# Design review: a minibinder against a bacterial thiamine-binding domain protein

The target, a bacterial thiamine-binding protein domain-containing protein: MLFSLAMFPVGGGDSLVEPVSEVIDEIDRSGLPYEVTGMDTVIEGEWDEVMPVIKRAEERLRQKHDRVYMLLAVDDHKGATNRLNQAVRDVEKRLGKPVSR

The starting design, a 79-residue minibinder: SLRQYEFERGEIRVYITVDEDSRTVTHALIEPLKTGPLHPVKVYNENGRVRLDTNVPDEYKEGLEFVKEALRELGFKVN

Predicted complex (target, then binder):
């Protein structure tokens, strides 16, 4: 499953760098594959793997902020796995050999 | 830097998030203060102009116009 997440506090101050960095830190600490795209982060995993991470990130922000806003979109595609690493594998398949160096 | 701006008029508050390094709008939110909840407005940054998705529920239409005004106050050109 791919989870597209934007999470940030609302109304508590003018800078979002620290709270967005804290959300990314929770995702990074999870060991799950992820990519940051501007304010959005895409996370790959199963429901029971990803949702606890998102919960911890929200709880961490709520310790410092009175209001947290989240946009979450989930793409659950049967049989699709390891999609965040797909580009590397496609290059190796196209070359017809492993990248040996 | 990533900054959130607030604007309030009457019973409506709006939140505009700006990536100041690229000078682009990343998020816009409408808050009808009596009813809530927050509602997102999808934002597109196109050749130095900002375009908003106008497909919002009727109770958020006034807030959508306020988002446009807030963006202009921040110095953005809005379609």
């Amino acid at each position: 499953m791919l989870f597209s997440l934007a999470m940030f506090p609302v109304g508590g101050g003018d800078s979002l760098v620290e709270p967005v960095s804290e959300v990314i830190d929770e995702i990074d600490r999870s060991g799950l594959p992820y990519e940051v795209t501007g304010m959005d982060t895409v996370i790959e995993g199963e429901w029971d793997e990803v949702m606890p991470v998102i919960k911890r990130a929200e709880e961490r922000l709520r310790q410092k902020h009175d209001r947290v806003y989240m946009l979450l979109a989930v793409d659950d595609h049967k049989g699709a796995t390891n999609r965040l690493n797909q580009a590397v594998r496609d290059v190796e398949k196209r070359l017809g050999k492993p990248v040996s160096r | 830097s990533l900054r959130q701006y607030e604007f309030e008029r009457g019973e409506i508050r709006v939140y505009i998030t700006v990536d100041e390094d690229s000078r682009t709008v990343t998020h816009a939110l409408i808050e009808p203060l009596k009813t809530g909840p927050l509602h997102p407005v999808k934002v597109y940054n196109e050749n130095g102009r900002v375009r908003l998705d106008t497909n919002v529920p009727d109770e958020y239409k006034e807030g959508l116009e306020f988002v446009k005004e807030a963006l202009r106050e921040l110095g953005f050109k809005v379609n």

The site on the target combines strand residues (Ala6, Phe8, Pro9, Tyr69, Leu71), helix residues (Leu16, Val17, Val20) and loops (Val10, Gly11, Gly13 to Ser15, Gly38, Met39, Arg67). The binder meets it with three strands and a loop. Nothing here is measured: every structure and outcome is a computed prediction. Each trial is made from, and compared with, the best design so far.

## The binder's strands and their surroundings

Trial 1 changes the binder's Leu2 to Glu and His27 to Leu. The predicted effect on binding is a reduction. Glu2, on the first strand, keeps the backbone hydrogen bond to the target's Leu16 and the contact with Met39, but no longer lies against Leu16. On the third strand, Leu27 stays on the target's Phe8 and trades Met39 for Leu71. A charge among hydrophobic residues may be the cost, though either edit could be responsible. Both are dropped.

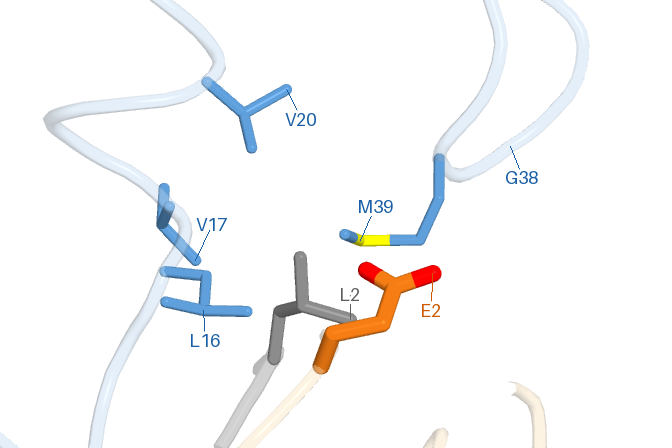
Leu2 to Glu near the target's Leu16, Val20 and Met39, with the old side chain gray, the new one orange and target residues blue. Throughout, dashed lines are the polar contacts of just the one model drawn; the text counts only contacts that most of the models share.

Trial 2 changes Glu6 to Asp and Glu31 to Asp. With these edits, predicted binding appears essentially unaffected. Glu6, on the first strand, only grazes the target's Gly11, and Asp6 has no lasting contact. On the third strand, Asp31 keeps the salt bridge to the target's Arg67, so the shorter acid seems to reach well enough. The binder's Tyr15 picks up Gly11, and its Arg13 is no longer near the like-charged Arg67. Neither edit is kept.

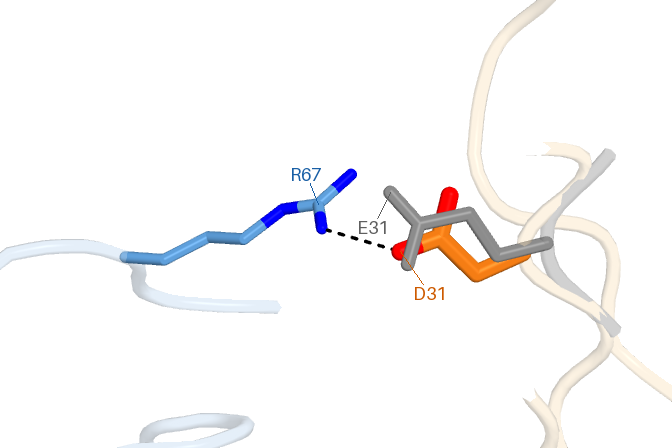
Glu31 to Asp beside the target's Arg67.

Trial 3 changes Lys34 to Glu, in a binder loop, and Glu46 to Val, on the fourth strand. The pair is predicted to strengthen binding. Neither position holds a contact with the target before or after. Elsewhere, the binder's Leu2 gains the target's Val20, and His27 gains a hydrogen bond to the backbone of Met39. The effect is presumably indirect, perhaps through how the binder settles, and cannot be assigned to one edit. Both are carried forward.

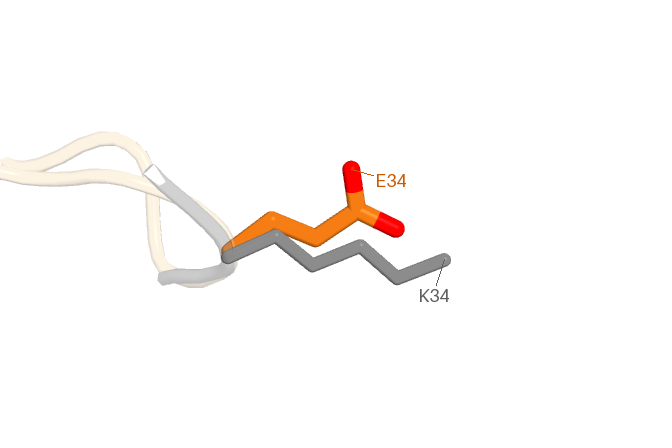
Lys34 to Glu, with no target residue close enough to draw.

Trial 4 changes Leu29 to Val and Val43 to Asn. Adding these edits is expected to make binding weaker. Leu29, on the third strand, spans the target's Phe8 and Tyr69, while the shorter Val reaches only Tyr69. On the fourth strand, Asn43 gives up a marginal contact with the target's Met39, and the salt bridge from the binder's Arg3 to Asp14 also disappears. Poorer coverage of the aromatic rings is a plausible cause. Both edits are discarded.

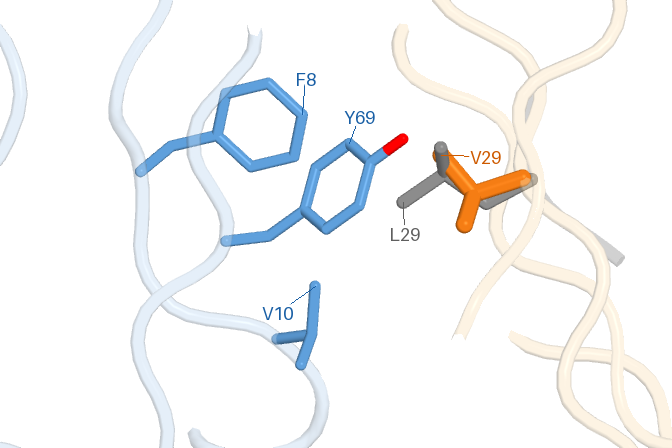
Leu29 to Val by the target's Phe8, Val10 and Tyr69.

Trial 5 changes Leu2 to Phe and Pro40 to Lys. In the prediction, the change seems to hurt badly. Phe2 retains the backbone bond to the target's Leu16, but its ring lies against Gly38 and Met39 instead of Leu16 and Val20. Lys40 still touches the target's Leu71, though it replaces a rigid loop residue with a flexible, charged one. His27 loses its bond to Met39. As with Glu2, the new residue at position 2 leaves the Leu16 side chain, suggesting that shape matters as well as hydrophobicity. Neither edit is retained.

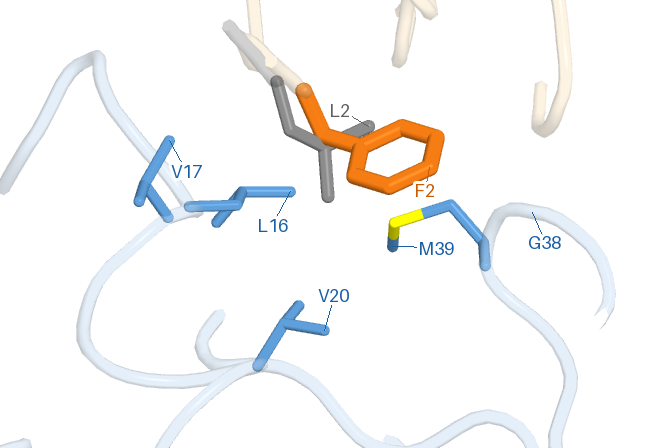
Leu2 to Phe among the target's Leu16, Val20, Gly38 and Met39.

Trial 6 changes Tyr15 to Ala and Val43 to Met. Per the model, the pair probably lowers affinity sharply. Tyr15, on the second strand, covers the target's Val10, which Ala cannot reach, and Met43 finds no stable partner. The binder's Leu2 and Thr17 gain the target's Met39, and Glu6 gains Gly11, but His27 loses its hydrogen bond and Pro40 leaves Leu71. Removing the ring may let the whole interface shift, although Met43 could contribute. Both edits are dropped.

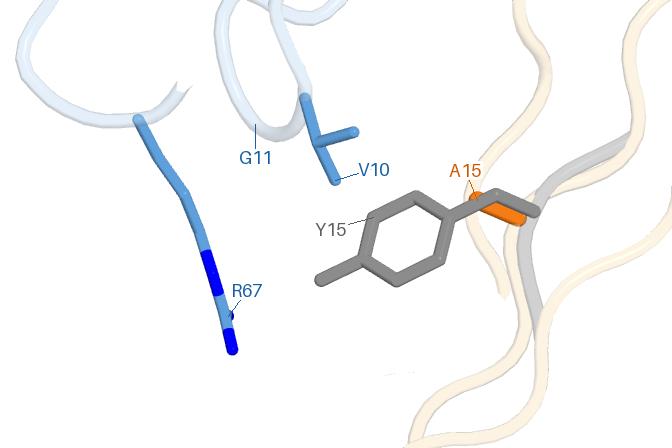
Tyr15 to Ala near the target's Val10, Gly11 and Arg67.

## The binder's loops and second strand

Trial 7 changes Ser22 to Ala and Thr54 to Pro. The computed effect on binding is neutral. Both sit in binder loops with no persistent target contact in either form, which fits the lack of a clear effect. They are not kept.

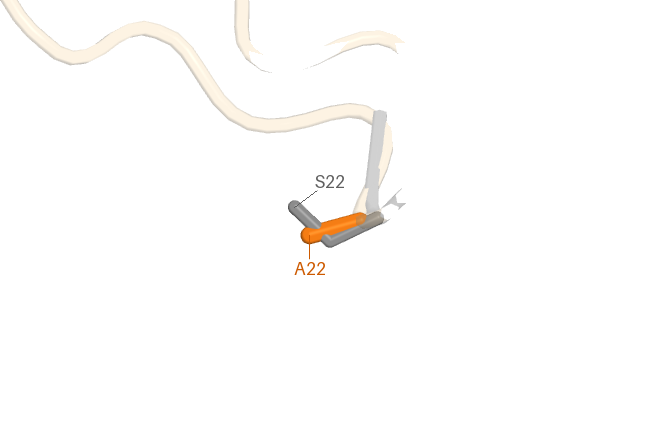
Ser22 to Ala, with no target residue within drawing range.

Trial 8 changes Thr17 to Asn and Pro32 to Leu. In their presence, modelled binding appears enhanced. Asn17, on the second strand, rests against the target's Leu16 as Thr did, and position 32, on the third strand, stays off the target. The contacts do not explain the gain. Replacing proline restores a backbone NH and could help the binder's own sheet, but that is conjecture. Both edits join the best design so far.

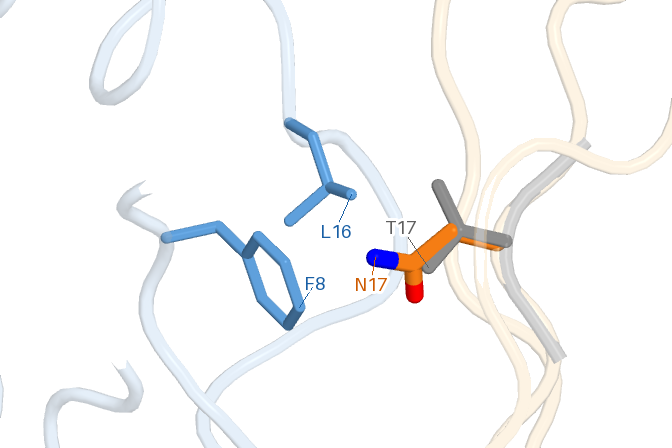
Thr17 to Asn near the target's Phe8 and Leu16.

Trial 9 repeats Ser22 to Ala and Thr54 to Pro on the updated design. The edits are predicted to leave binding about the same. Both loop positions again stay clear of the target, and neither edit is adopted.

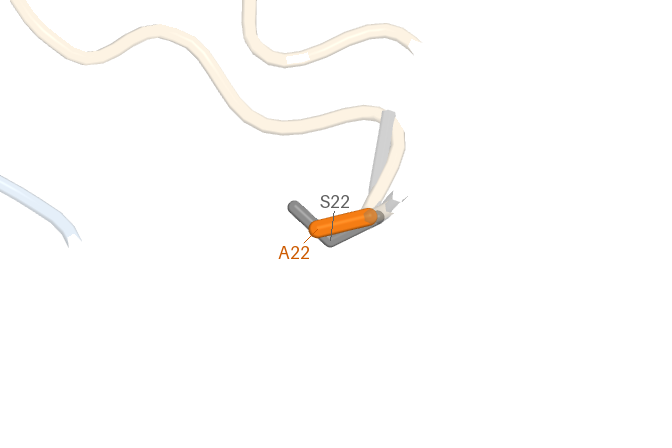
Ser22 to Ala in the updated design, with no target residue near enough to show.

Trial 10 changes Asn17 to Phe and Leu38 to Lys. Adding them should, by prediction, make binding much weaker. The variant cannot be placed reliably on the target, so its contacts are unknown. Beforehand, Asn17 touches the target's Leu16, and the binder's loop residue Leu38 nestles among Val10, Arg67 and Tyr69. Lys would put a positive charge beside Arg67, and Phe would add considerable bulk beside Leu16, so either could disrupt the fit. Both are discarded.

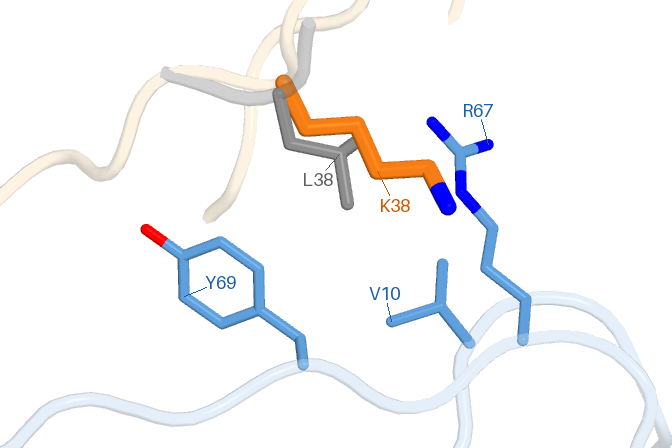
Leu38 to Lys, laid onto the earlier design's pose, beside the target's Val10, Arg67 and Tyr69.

## The target's glycine-rich loop and neighboring strands

Trial 11 changes Gln4 to Val and Asn17 to Phe. This change seems to hurt predicted binding severely. The side chain of Gln4, on the first strand, hydrogen-bonds to the backbone of the target's Pro9 and Gly11. Val cannot do so, although it keeps the backbone bond to Asp14 and touches Asp14 and Leu16. Phe17 spreads over the target's Phe8, Leu16 and Met39, and Leu2 gains Met39, while Leu29 loses Phe8 and His27 loses its hydrogen bond. The added hydrophobic contact apparently does not repay these losses. Neither edit is kept.

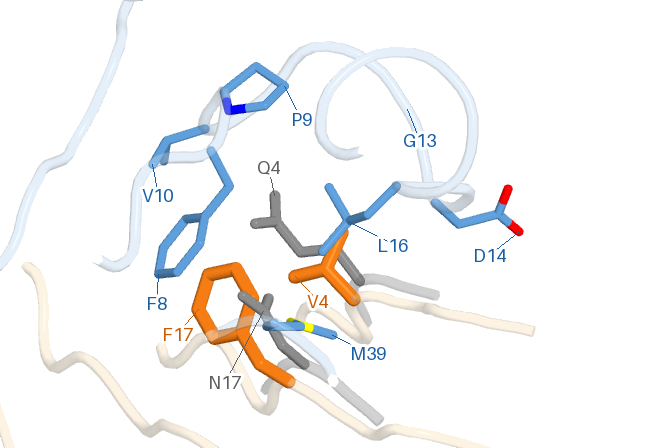
Gln4 to Val and Asn17 to Phe, with the target's Phe8, Pro9, Val10, Asp14, Leu16 and Met39.

Trial 12 changes Arg3 to Leu and Glu31 to Gln. Per the model, the pair probably does little to affinity. Leu3, on the first strand, exchanges the salt bridge to the target's Asp14 for contact with Ser15. Gln31 exchanges the salt bridge to Arg67 for a hydrogen bond. Neither charge pair looks essential when another contact takes its place. The best design so far stands.

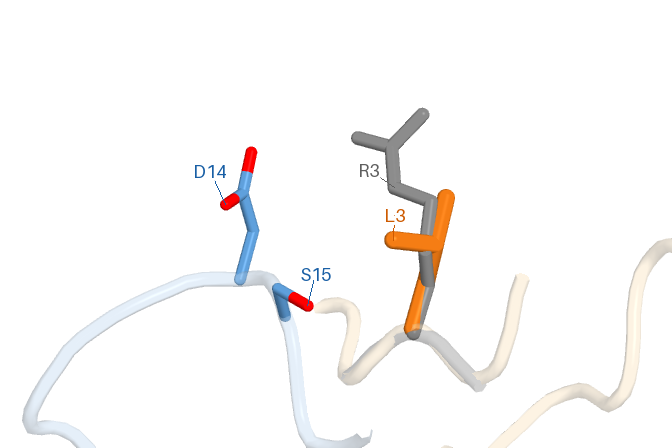
Arg3 to Leu beside the target's Asp14 and Ser15.

Trial 13 changes Gln4 to Lys and Glu31 to Leu. The predicted effect is a large reduction in binding. No dependable bound arrangement emerges, so only the old contacts offer a guide. Lys lacks the amide with which Gln4 engages the target's Pro9 and Gly11, and Leu31 can offer Arg67 neither a salt bridge nor a side-chain hydrogen bond. Either loss may matter, and both edits are dropped.

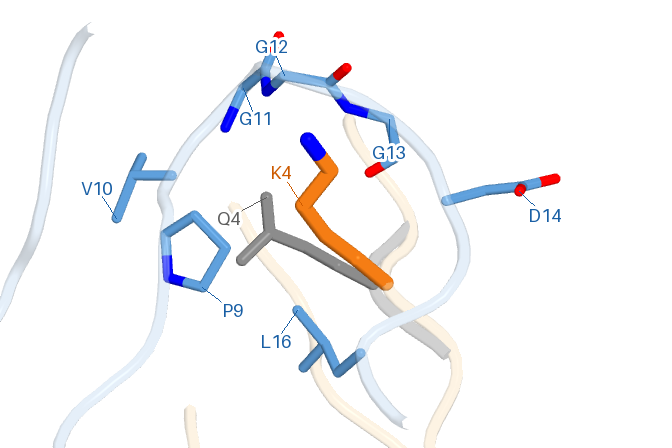
Gln4 to Lys, laid onto the earlier design's pose, by the target's loop from Pro9 to Asp14 and by Leu16.

Trial 14 changes Thr26 to Val and His27 to Lys, both on the third strand. With these edits, computed binding appears diminished. Val26 makes firmer contact with the target's Met39 than Thr does. Lys27 keeps Phe8 and gains Leu71 and a salt bridge to the target's Asp40, but gives up Ala6 and Met39, including the hydrogen bond. Leu27 also leaves Met39 for Leu71 in trial 1, which suggests that the compact, polar His ring suits this spot better. Neither edit is retained.

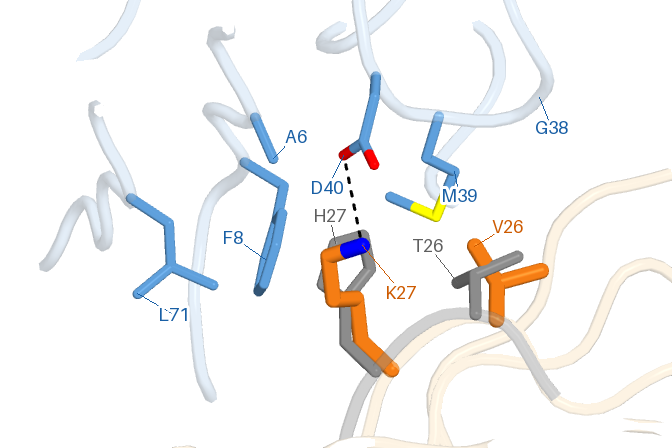
His27 to Lys and Thr26 to Val, with the target's Ala6, Phe8, Met39, Asp40 and Leu71.

Trial 15 changes Arg3 to Lys and Leu38 to Gln. The pair is predicted to weaken binding greatly. Lys3 loses the salt bridge and only brushes the target's Asp14 and Leu16. Gln38 stays against Arg67 and Tyr69 but leaves Val10, and the binder's Arg13 comes close to the like-charged Arg67. Since trial 12 tolerates losing the Arg3 salt bridge, the polar residue at 38 is the likelier cause. Both edits are discarded.

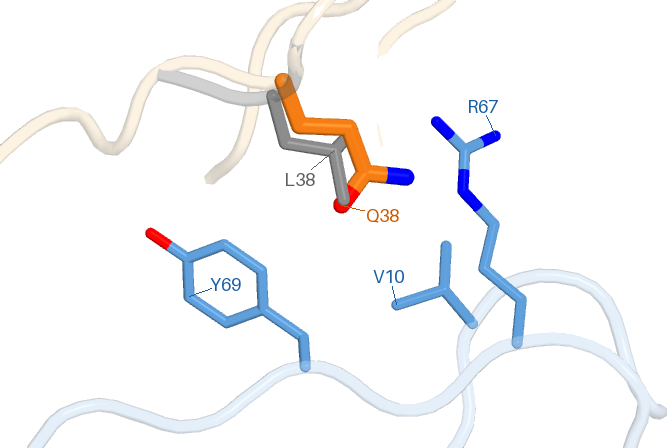
Leu38 to Gln among the target's Val10, Arg67 and Tyr69.

Trial 16 changes Gln4 to Leu and Leu38 to Met. These edits are expected to make binding far weaker. Leu4 touches the target's Phe8, Val10 and Leu16 and keeps the backbone bond to Asp14, but the bonds to Pro9 and Gly11 are gone. Met38 holds only Tyr69. The binder's Arg3 gains close contact with Asp14 and Tyr15 hydrogen-bonds to Arg67, while Arg13 again approaches that arginine. Hydrophobicity alone seems insufficient, though the two effects cannot be separated. Neither edit is kept.

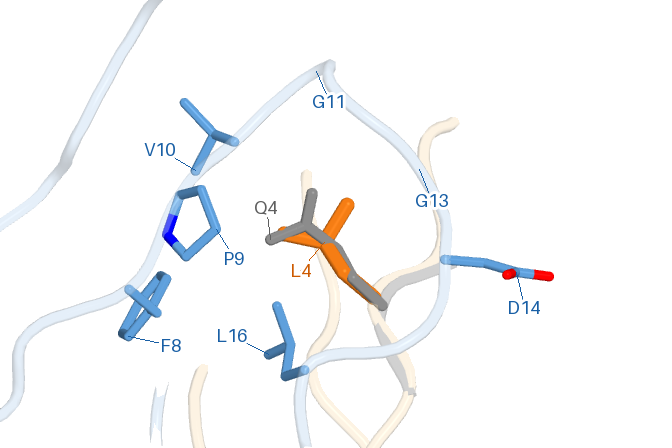
Gln4 to Leu near the target's Phe8, Pro9, Val10, Gly11, Asp14 and Leu16.

## The assembled interface

The best design overall is the one from trial 8: SLRQYEFERGEIRVYINVDEDSRTVTHALIELLETGPLHPVKVYNVNGRVRLDTNVPDEYKEGLEFVKEALRELGFKVN

It carries Thr17 to Asn, Pro32 to Leu, Lys34 to Glu and Glu46 to Val. It is predicted to bind far better than the starting design, and its interface is modelled with confidence. Of the edited residues, only Asn17 holds a contact with the target.

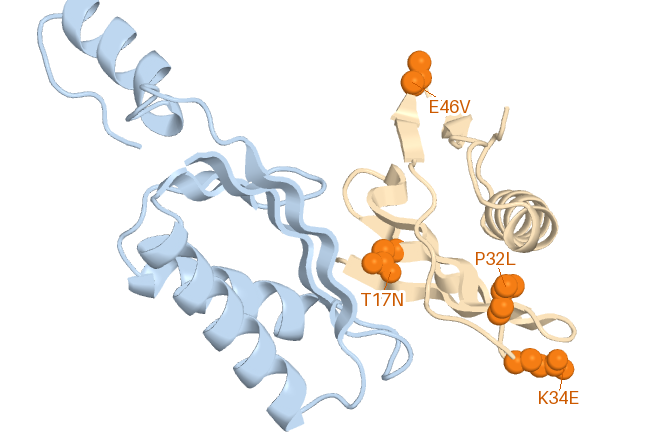
The final complex, with the target pale blue, the binder pale orange and the side chains that differ from the start as orange spheres.

## What this target wants

Because the edits come in pairs, preferences at single positions are inferences. The predictions favor a first strand whose backbone pairs with the target's Asp14 and Leu16, with Leu2 lying on Leu16 and Val20, and Gln4 bonding to the backbone of Pro9 and Gly11.

Across the hydrophobic face, they favor the Tyr15 ring over the target's Val10, a modest side chain such as Asn17 at Leu16, and His27 against Ala6, Phe8 and Met39. They also favor Leu29 across Phe8 and Tyr69, Leu38 among Val10, Arg67 and Tyr69, and Pro40 at Leu71.

The binder's charged positions allow more freedom: position 3 tolerates Leu, and position 31 accepts Glu, Asp or Gln opposite Arg67. Positions off the interface are also worth varying. The predictions argue against replacing Gln4 or Leu38, putting charge or an aromatic ring at 2, shrinking 15 or 29, placing Phe at 17, and giving up the hydrogen bond from His27 to the target's Met39.